# Designing a minibinder against a response regulator receiver domain

The target is a putative response regulator receiver domain protein from Actinoplanes missouriensis.

Target sequence: MLVVEDDVTMAETIRDGLALQCFTVDLRHDGAAGLSAASGDAYDVIVLDIMLPRIDGREVCRQLRERNVRTPILMLSATSPEDVTGDVLALGADDFLGKPFSFPVLVARLRALSQE

Starting binder sequence: PSLFDKIENYMQKLYKIVKKRESKEKLEKMAEKMKKDLKDKLKDRLIERLIDFARKYYKKVQGADEEEHKYILRKMKANPVSLINIILYKNEN

This is the structural model for those sequences.
């Protein structure tokens, strides 16, 4: 699993929590690094924060799909789910989860996506 | 108030210190109050992770121009509740 989140404390906390759920998690802290890592087809699921410096998560998602990377993508969003759901799914994301989120919901969404 | 509410209240206080670019001494005094109040309710390493979250943002705003300051604050404000939720999950497991 790849997690792309520029808030290092948030990223490490997500990783440590997911490790308790038996996920192996790689971290990247900006959109360019996330795009590069995700393009290698090495992951079964990607967690992608929308708020990233320089290249935001929507642009990362768009470029991955443009490159025909089919890895499932869960977008993390700080905006209203109603405002974002259509936009991110149109870009080719497979699911989204608004902040704030509960950790059990995050785990359930990631398990569903990674089983494909 | 719940443990979640106590933690969220401290994170809001730390956010205000970061937003106003108050002194580092004021940040660390609030952090010490937080440690004392949450002692025996939350594992020490989890308390320190929450404080470190605020310290990292405090450092980021010190050199930030007006536009960077706004972006940094939006990012900081987006994460506290989700962070608390994961911290509480880890504290129980």
């Amino acid at each position: 699993m790849l997690v792309v989140e520029d808030d290092v404390t948030m990223a490490e906390t997500i990783r440590d929590g997911l490790a308790l759920q038996c996920f192996t998690v790689d971290l990247r802290h900006d959109g360019a690094a996330g795009l590069s890592a995700a393009s290698g087809d090495a992951y079964d699921v990607i967690v992608l924060d929308i708020m990233l410096p320089r290249i935001d998560g929507r642009e990362v998602c768009r470029q991955l799909r443009e490159r025909n990377v089919r890895t499932p993508i869960l977008m993390l969003s700080a905006t209203s789910p109603e405002d974002v759901t259509g936009d991110v799914l149109a870009l080719g994301a497979d699911d989204f989860l608004g902040k704030p989120f509960s950790f059990p919901v995050l785990v359930a969404r990631l398990r569903a996506l990674s089983q494909e | 108030p719940s443990l979640f509410d106590k933690i969220e209240n401290y994170m809001q206080k730390l956010y205000k210190i970061v937003k106003k670019r108050e002194s580092k001494e004021k940040l660390e005094k609030m952090a010490e109050k937080m440690k004392k109040d949450l002692k025996d309710k939350l594992k020490d390493r989890l308390i320190e992770r929450l404080i470190d979250f605020a310290r990292k943002y405090y450092k980021k705003v010190q050199g930030a121009d007006e536009e960077e300051h706004k972006y940094i604050l939006r990012k900081m404000k987006a994460n506290p509740v989700s962070l608390i939720n994961i911290i509480l999950y880890k504290n129980e497991n």

All structures and outcomes described here are computed predictions, and none has been verified by measurement.

## Helix 4 and its neighbors

The first variant combines S82→P and Y89→F in the binder's helix 4, and predicted affinity falls. S82 hydrogen-bonds to the backbone of target F101; proline packs against target M10, K99, P100 and F101 but cannot donate that bond. F89 keeps tyrosine's contact with target F103 and adds L20, but gives up a hydrogen bond to Q21. Either lost bond could matter, as could proline's strain on the helix. The starting design remains the parent, the best design so far, on which the next variant is built.

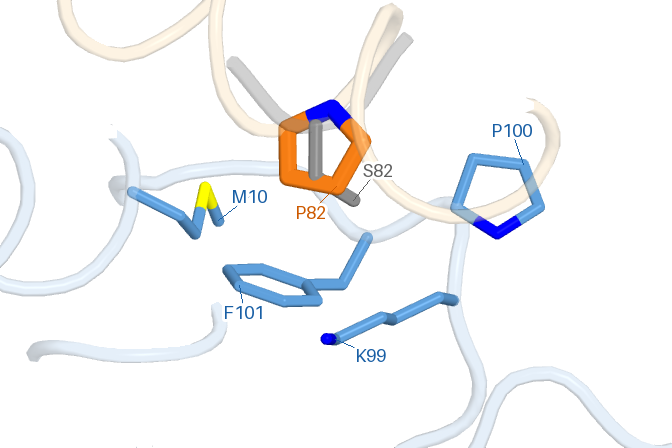
S82→P beside target M10, K99, P100 and F101, with the old side chain gray, the new one orange and target residues blue. These views use one predicted model apiece and draw its polar contacts as dashes; only those that persist from model to model count as bonds in the text.

With L83→E, predicted affinity falls sharply. In the parent, L83 lies against target M10 and T13, whereas the variant has no reliably modelled binding position. A likely reason is the cost of burying a charge against methionine and threonine. Leucine stays.

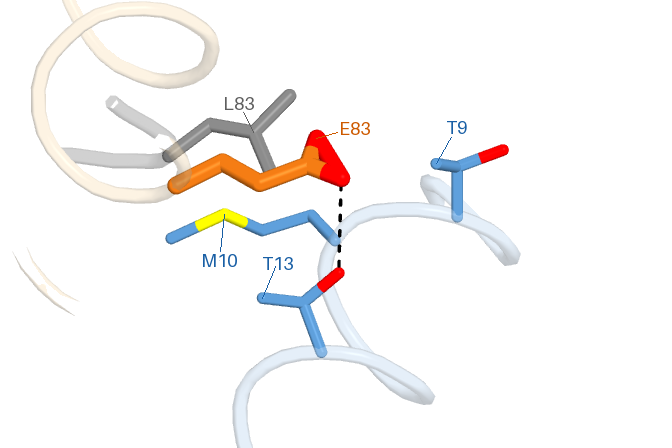
L83→E with target T9, M10 and T13.

The pair R74→M and N85→Y leaves the score essentially unchanged. Methionine rests on target M51 as arginine does. Y85 replaces a hydrogen bond to the backbone of target F101 with packing against F101 and S102, perhaps an even trade. Neither mutation is kept.

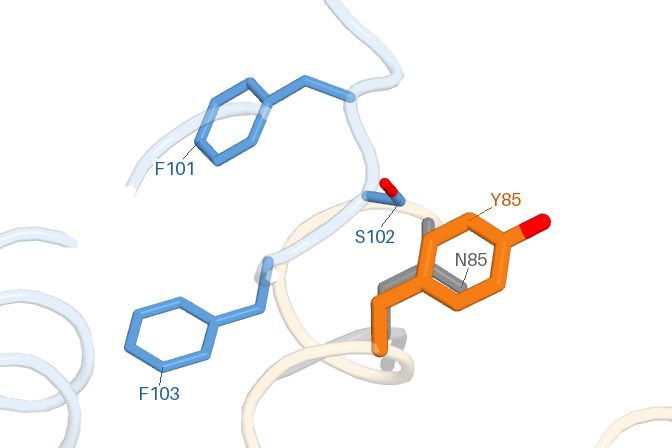
N85→Y with target F101, S102 and F103.

A variant carrying K75→L and S82→M is far inferior by the score, and the model cannot place it with confidence. The parent's K75 forms salt bridges with target E5, D6 and D49 and hydrogen-bonds to the backbone of M51. Leucine can do neither, while methionine at 82 replaces a small hydrogen-bonding side chain with a long nonpolar one. Leaving the acidic cluster without a partner is a plausible cause, but the two effects cannot be separated.

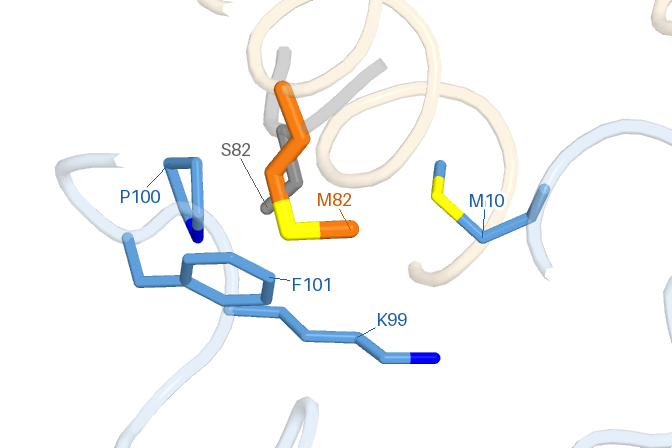
S82→M with target M10, K99, P100 and F101.

Predicted affinity also falls steeply for K60→A with L83→I, again without a dependable model of the complex. K60, in helix 3, only grazes target D6, so suspicion rests more on position 83. Isoleucine is as hydrophobic as leucine but branches nearer the backbone, and may fit poorly against target M10 and T13. The pair is discarded.

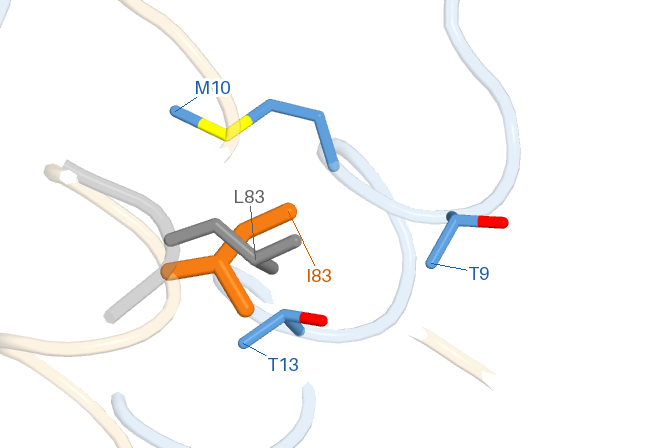
L83→I with target T9, M10 and T13.

## Contacts around target D7, T9 and M51

Together, F53→Y in helix 3 and A78→L in helix 4 score about level with the parent. F53 packs against target D7 and T9, and tyrosine retains only T9. Binder A78 just brushes target A78 and K99, while leucine makes firmer contact with the target's A78. Binder Y71 also gains a hydrogen bond to target D6. These shifts bring no net benefit and are not carried forward.

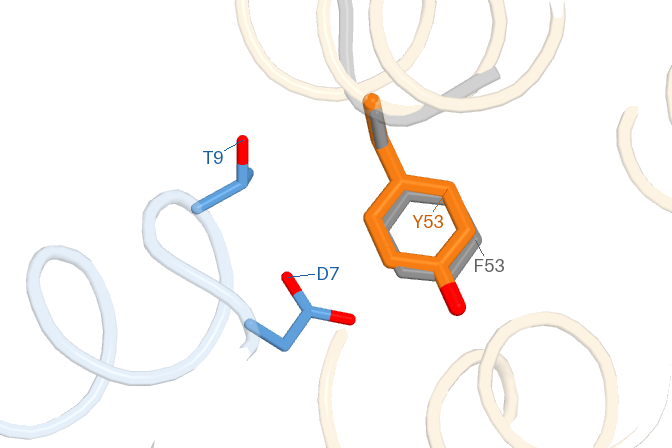
F53→Y with target D7 and T9.

Y71→M is inferior by the score. The tyrosine in helix 4 leans on target M51, but methionine finds no lasting contact, and binder K90 loses touch with target G17. A rigid ring seems to hold this patch better than a flexible chain, and the parent stands.

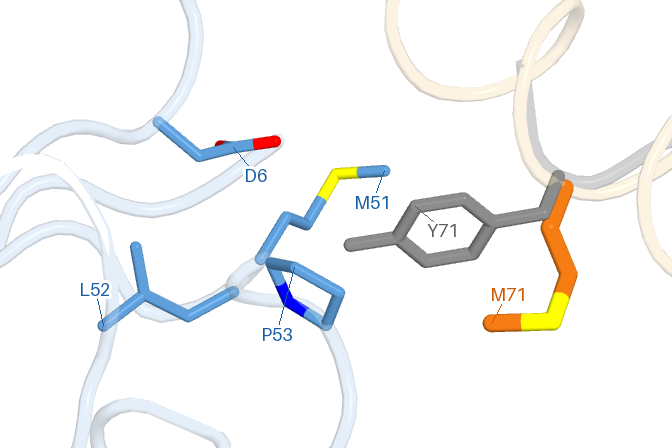
Y71→M with target D6, M51, L52 and P53.

When F53→V is combined with S82→T, predicted affinity falls a long way, and the binder's placement becomes uncertain. Valine may be too short to cover target D7 and T9 as phenylalanine does. Threonine keeps a hydroxyl, but its extra methyl group could crowd target F101. Both residues also favor helices less than many others do, so neither can be singled out, and both are dropped.

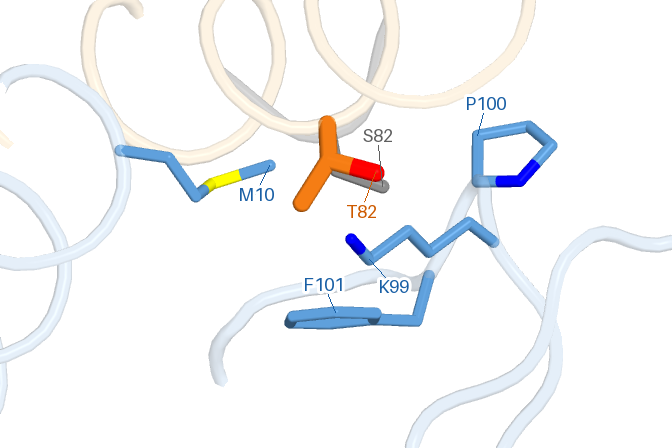
S82→T with target M10, K99, P100 and F101.

## Along the target helix from T9 to Q21

The single mutation R49→H is far inferior by the score. From helix 3, the parent's arginine lies across target T13 and forms a salt bridge with D16; with histidine, no trustworthy complex emerges. Histidine is shorter and mostly uncharged at neutral pH, which suggests that this site needs reach, positive charge or both.

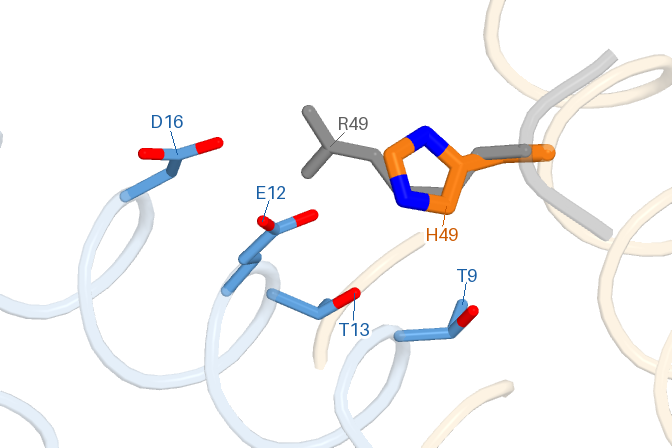
R49→H with target T9, E12, T13 and D16.

Predicted affinity falls with I86→V. Isoleucine, in helix 4, touches target T13, I14, F101 and F103, while valine, one carbon smaller, reaches only T13 and F103. A new hydrogen bond from binder Y71 to the backbone of target L52 does not make up the difference. The hydrophobic pocket probably needs the fuller side chain, so I86 remains.

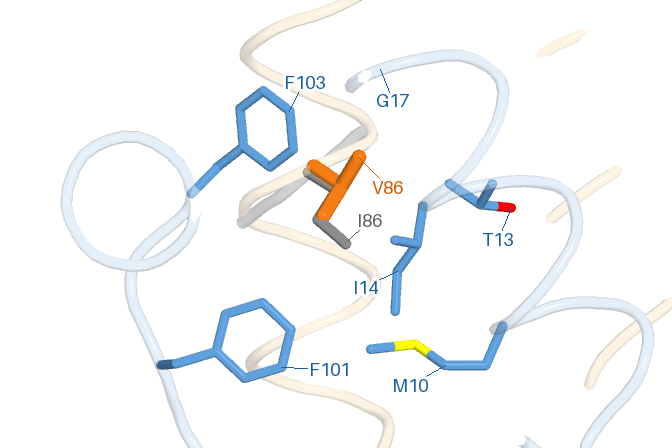
I86→V with target M10, T13, I14, G17, F101 and F103.

With Y89→W, predicted affinity rises greatly. Tyrosine hydrogen-bonds to target Q21 and packs against F103, whereas tryptophan spreads over L20, Q21 and F103. The gain comes despite the loss of that bond and of packing by binder I87 on target T13 and binder K90 on target D16 and G17. Broad coverage by the double ring is the likely explanation, since the smaller F89 of the first variant also loses the bond but does not pack against Q21. This variant becomes the parent.

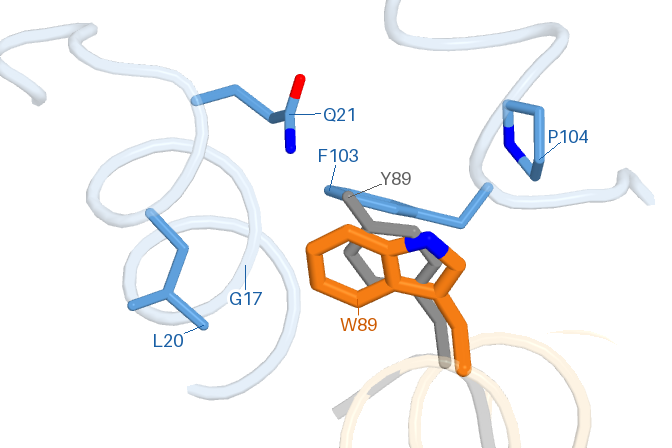
Y89→W with target G17, L20, Q21, F103 and P104.

## Center and edges of the interface

The binder mutation A78→S makes no appreciable difference to the score. Like alanine, serine only skims target A78 and K99, and its hydroxyl finds no partner on the target. The position appears peripheral, and alanine is retained.

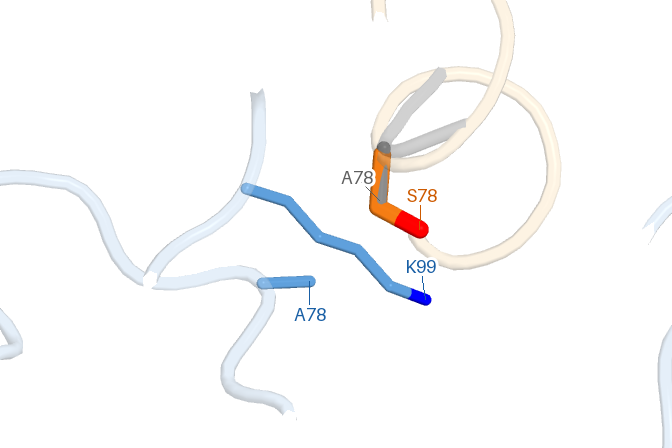
Binder A78→S with target A78 and K99.

L83→F is far inferior to the parent by the score and gives no convincing bound structure. The ring is probably too bulky for the space leucine fills against target M10 and T13. Taken with the glutamate and isoleucine variants, this suggests that the site selects for shape as well as hydrophobicity. L83 is kept.

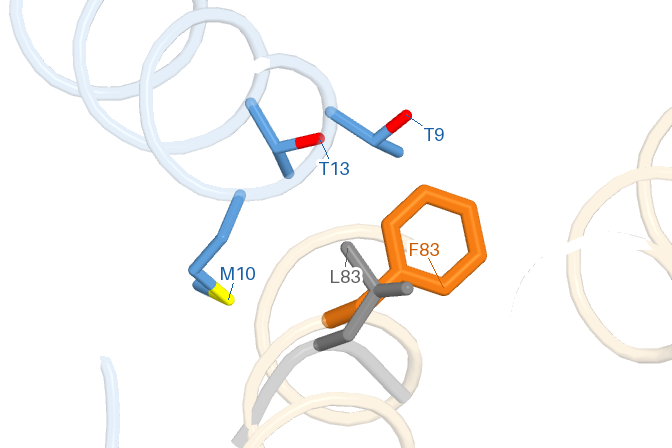
L83→F with target T9, M10 and T13.

Predicted affinity holds steady with F53→Q. Glutamine still packs against target T9 and now hydrogen-bonds to D7 instead of packing on it. Binder Y71 gains hydrogen bonds to target D6 and the M51 backbone. In exchange, binder K56 loses its hydrogen bond to target T9, binder I86 its contact with target I14, and binder K90 its salt bridge with target D16. Position 53 apparently does not need a ring, but the parent keeps F53.

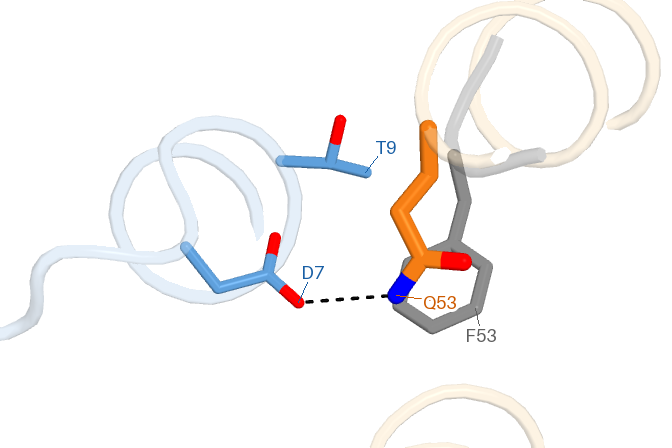
F53→Q with target D7 and T9.

A variant with Y71→F and K90→L is far superior by the score. Where tyrosine touches only target M51, phenylalanine packs against M51, L52 and P53, perhaps settling more closely without the hydroxyl. L90 trades lysine's salt bridge with target D16 for packing on the same residue. Elsewhere, binder L83 gains contact with target T9, and binder I87 regains target T13. Wider nonpolar contact may explain the gain, although neither mutation is tested alone. Both join W89 in the new parent.

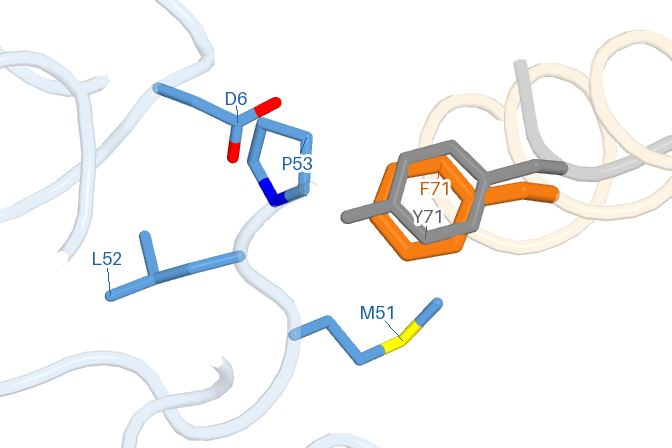
Y71→F with target D6, M51, L52 and P53.

R74→K is neither superior nor inferior by the score. Lysine lies against target M51, as do arginine and the earlier methionine, so the contact probably depends on the long aliphatic stem more than on the tip. Arginine stays.

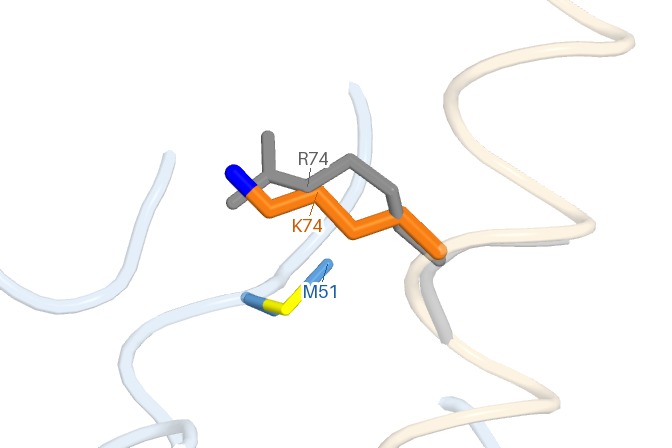
R74→K with target M51.

## What the target favors

The best design carries Y71→F, Y89→W and K90→L. It is far superior to the starting design by the score, and its interface is modelled with confidence.

Final binder sequence: PSLFDKIENYMQKLYKIVKKRESKEKLEKMAEKMKKDLKDKLKDRLIERLIDFARKYYKKVQGADEEEHKFILRKMKANPVSLINIILWLNEN

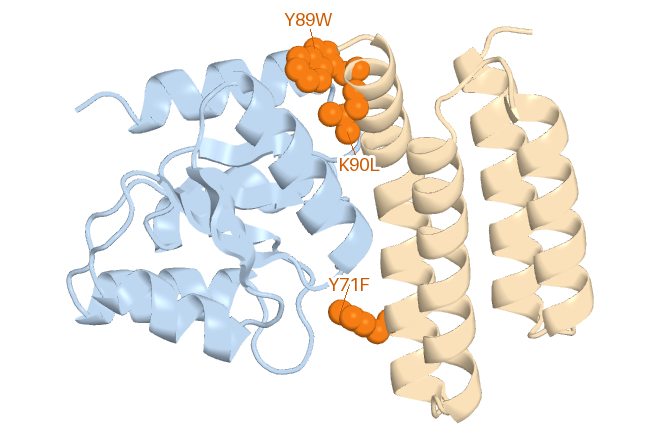
The whole final complex, with the target pale blue, the binder pale orange and side chains that differ from the start as orange spheres.

The predictions favor a closely fitted hydrophobic stripe along helix 4. It needs leucine at 83 against target T9, M10 and T13, isoleucine at 86 reaching target I14, F101 and F103, and tryptophan at 89 covering target L20, Q21 and F103. An aromatic ring suits position 71 beside target M51, and the best result pairs phenylalanine there with leucine at 90.

Polar contacts frame this stripe. The predictions favor keeping R49 opposite target D16. They also support K75 at the target's E5, D6 and D49 cluster and a small serine at 82 beside target F101, though those two positions are changed only in pairs. Binder K56, Y57 and N79 supply hydrogen bonds around target D7 and T9, but are untested.

Positions 53, 74, 78 and 85 accept some substitutions without a predicted gain. The changes to avoid are charge or a different shape at 83, a smaller residue at 86, methionine at 71, histidine at 49 and, more tentatively, any loss of K75 or S82.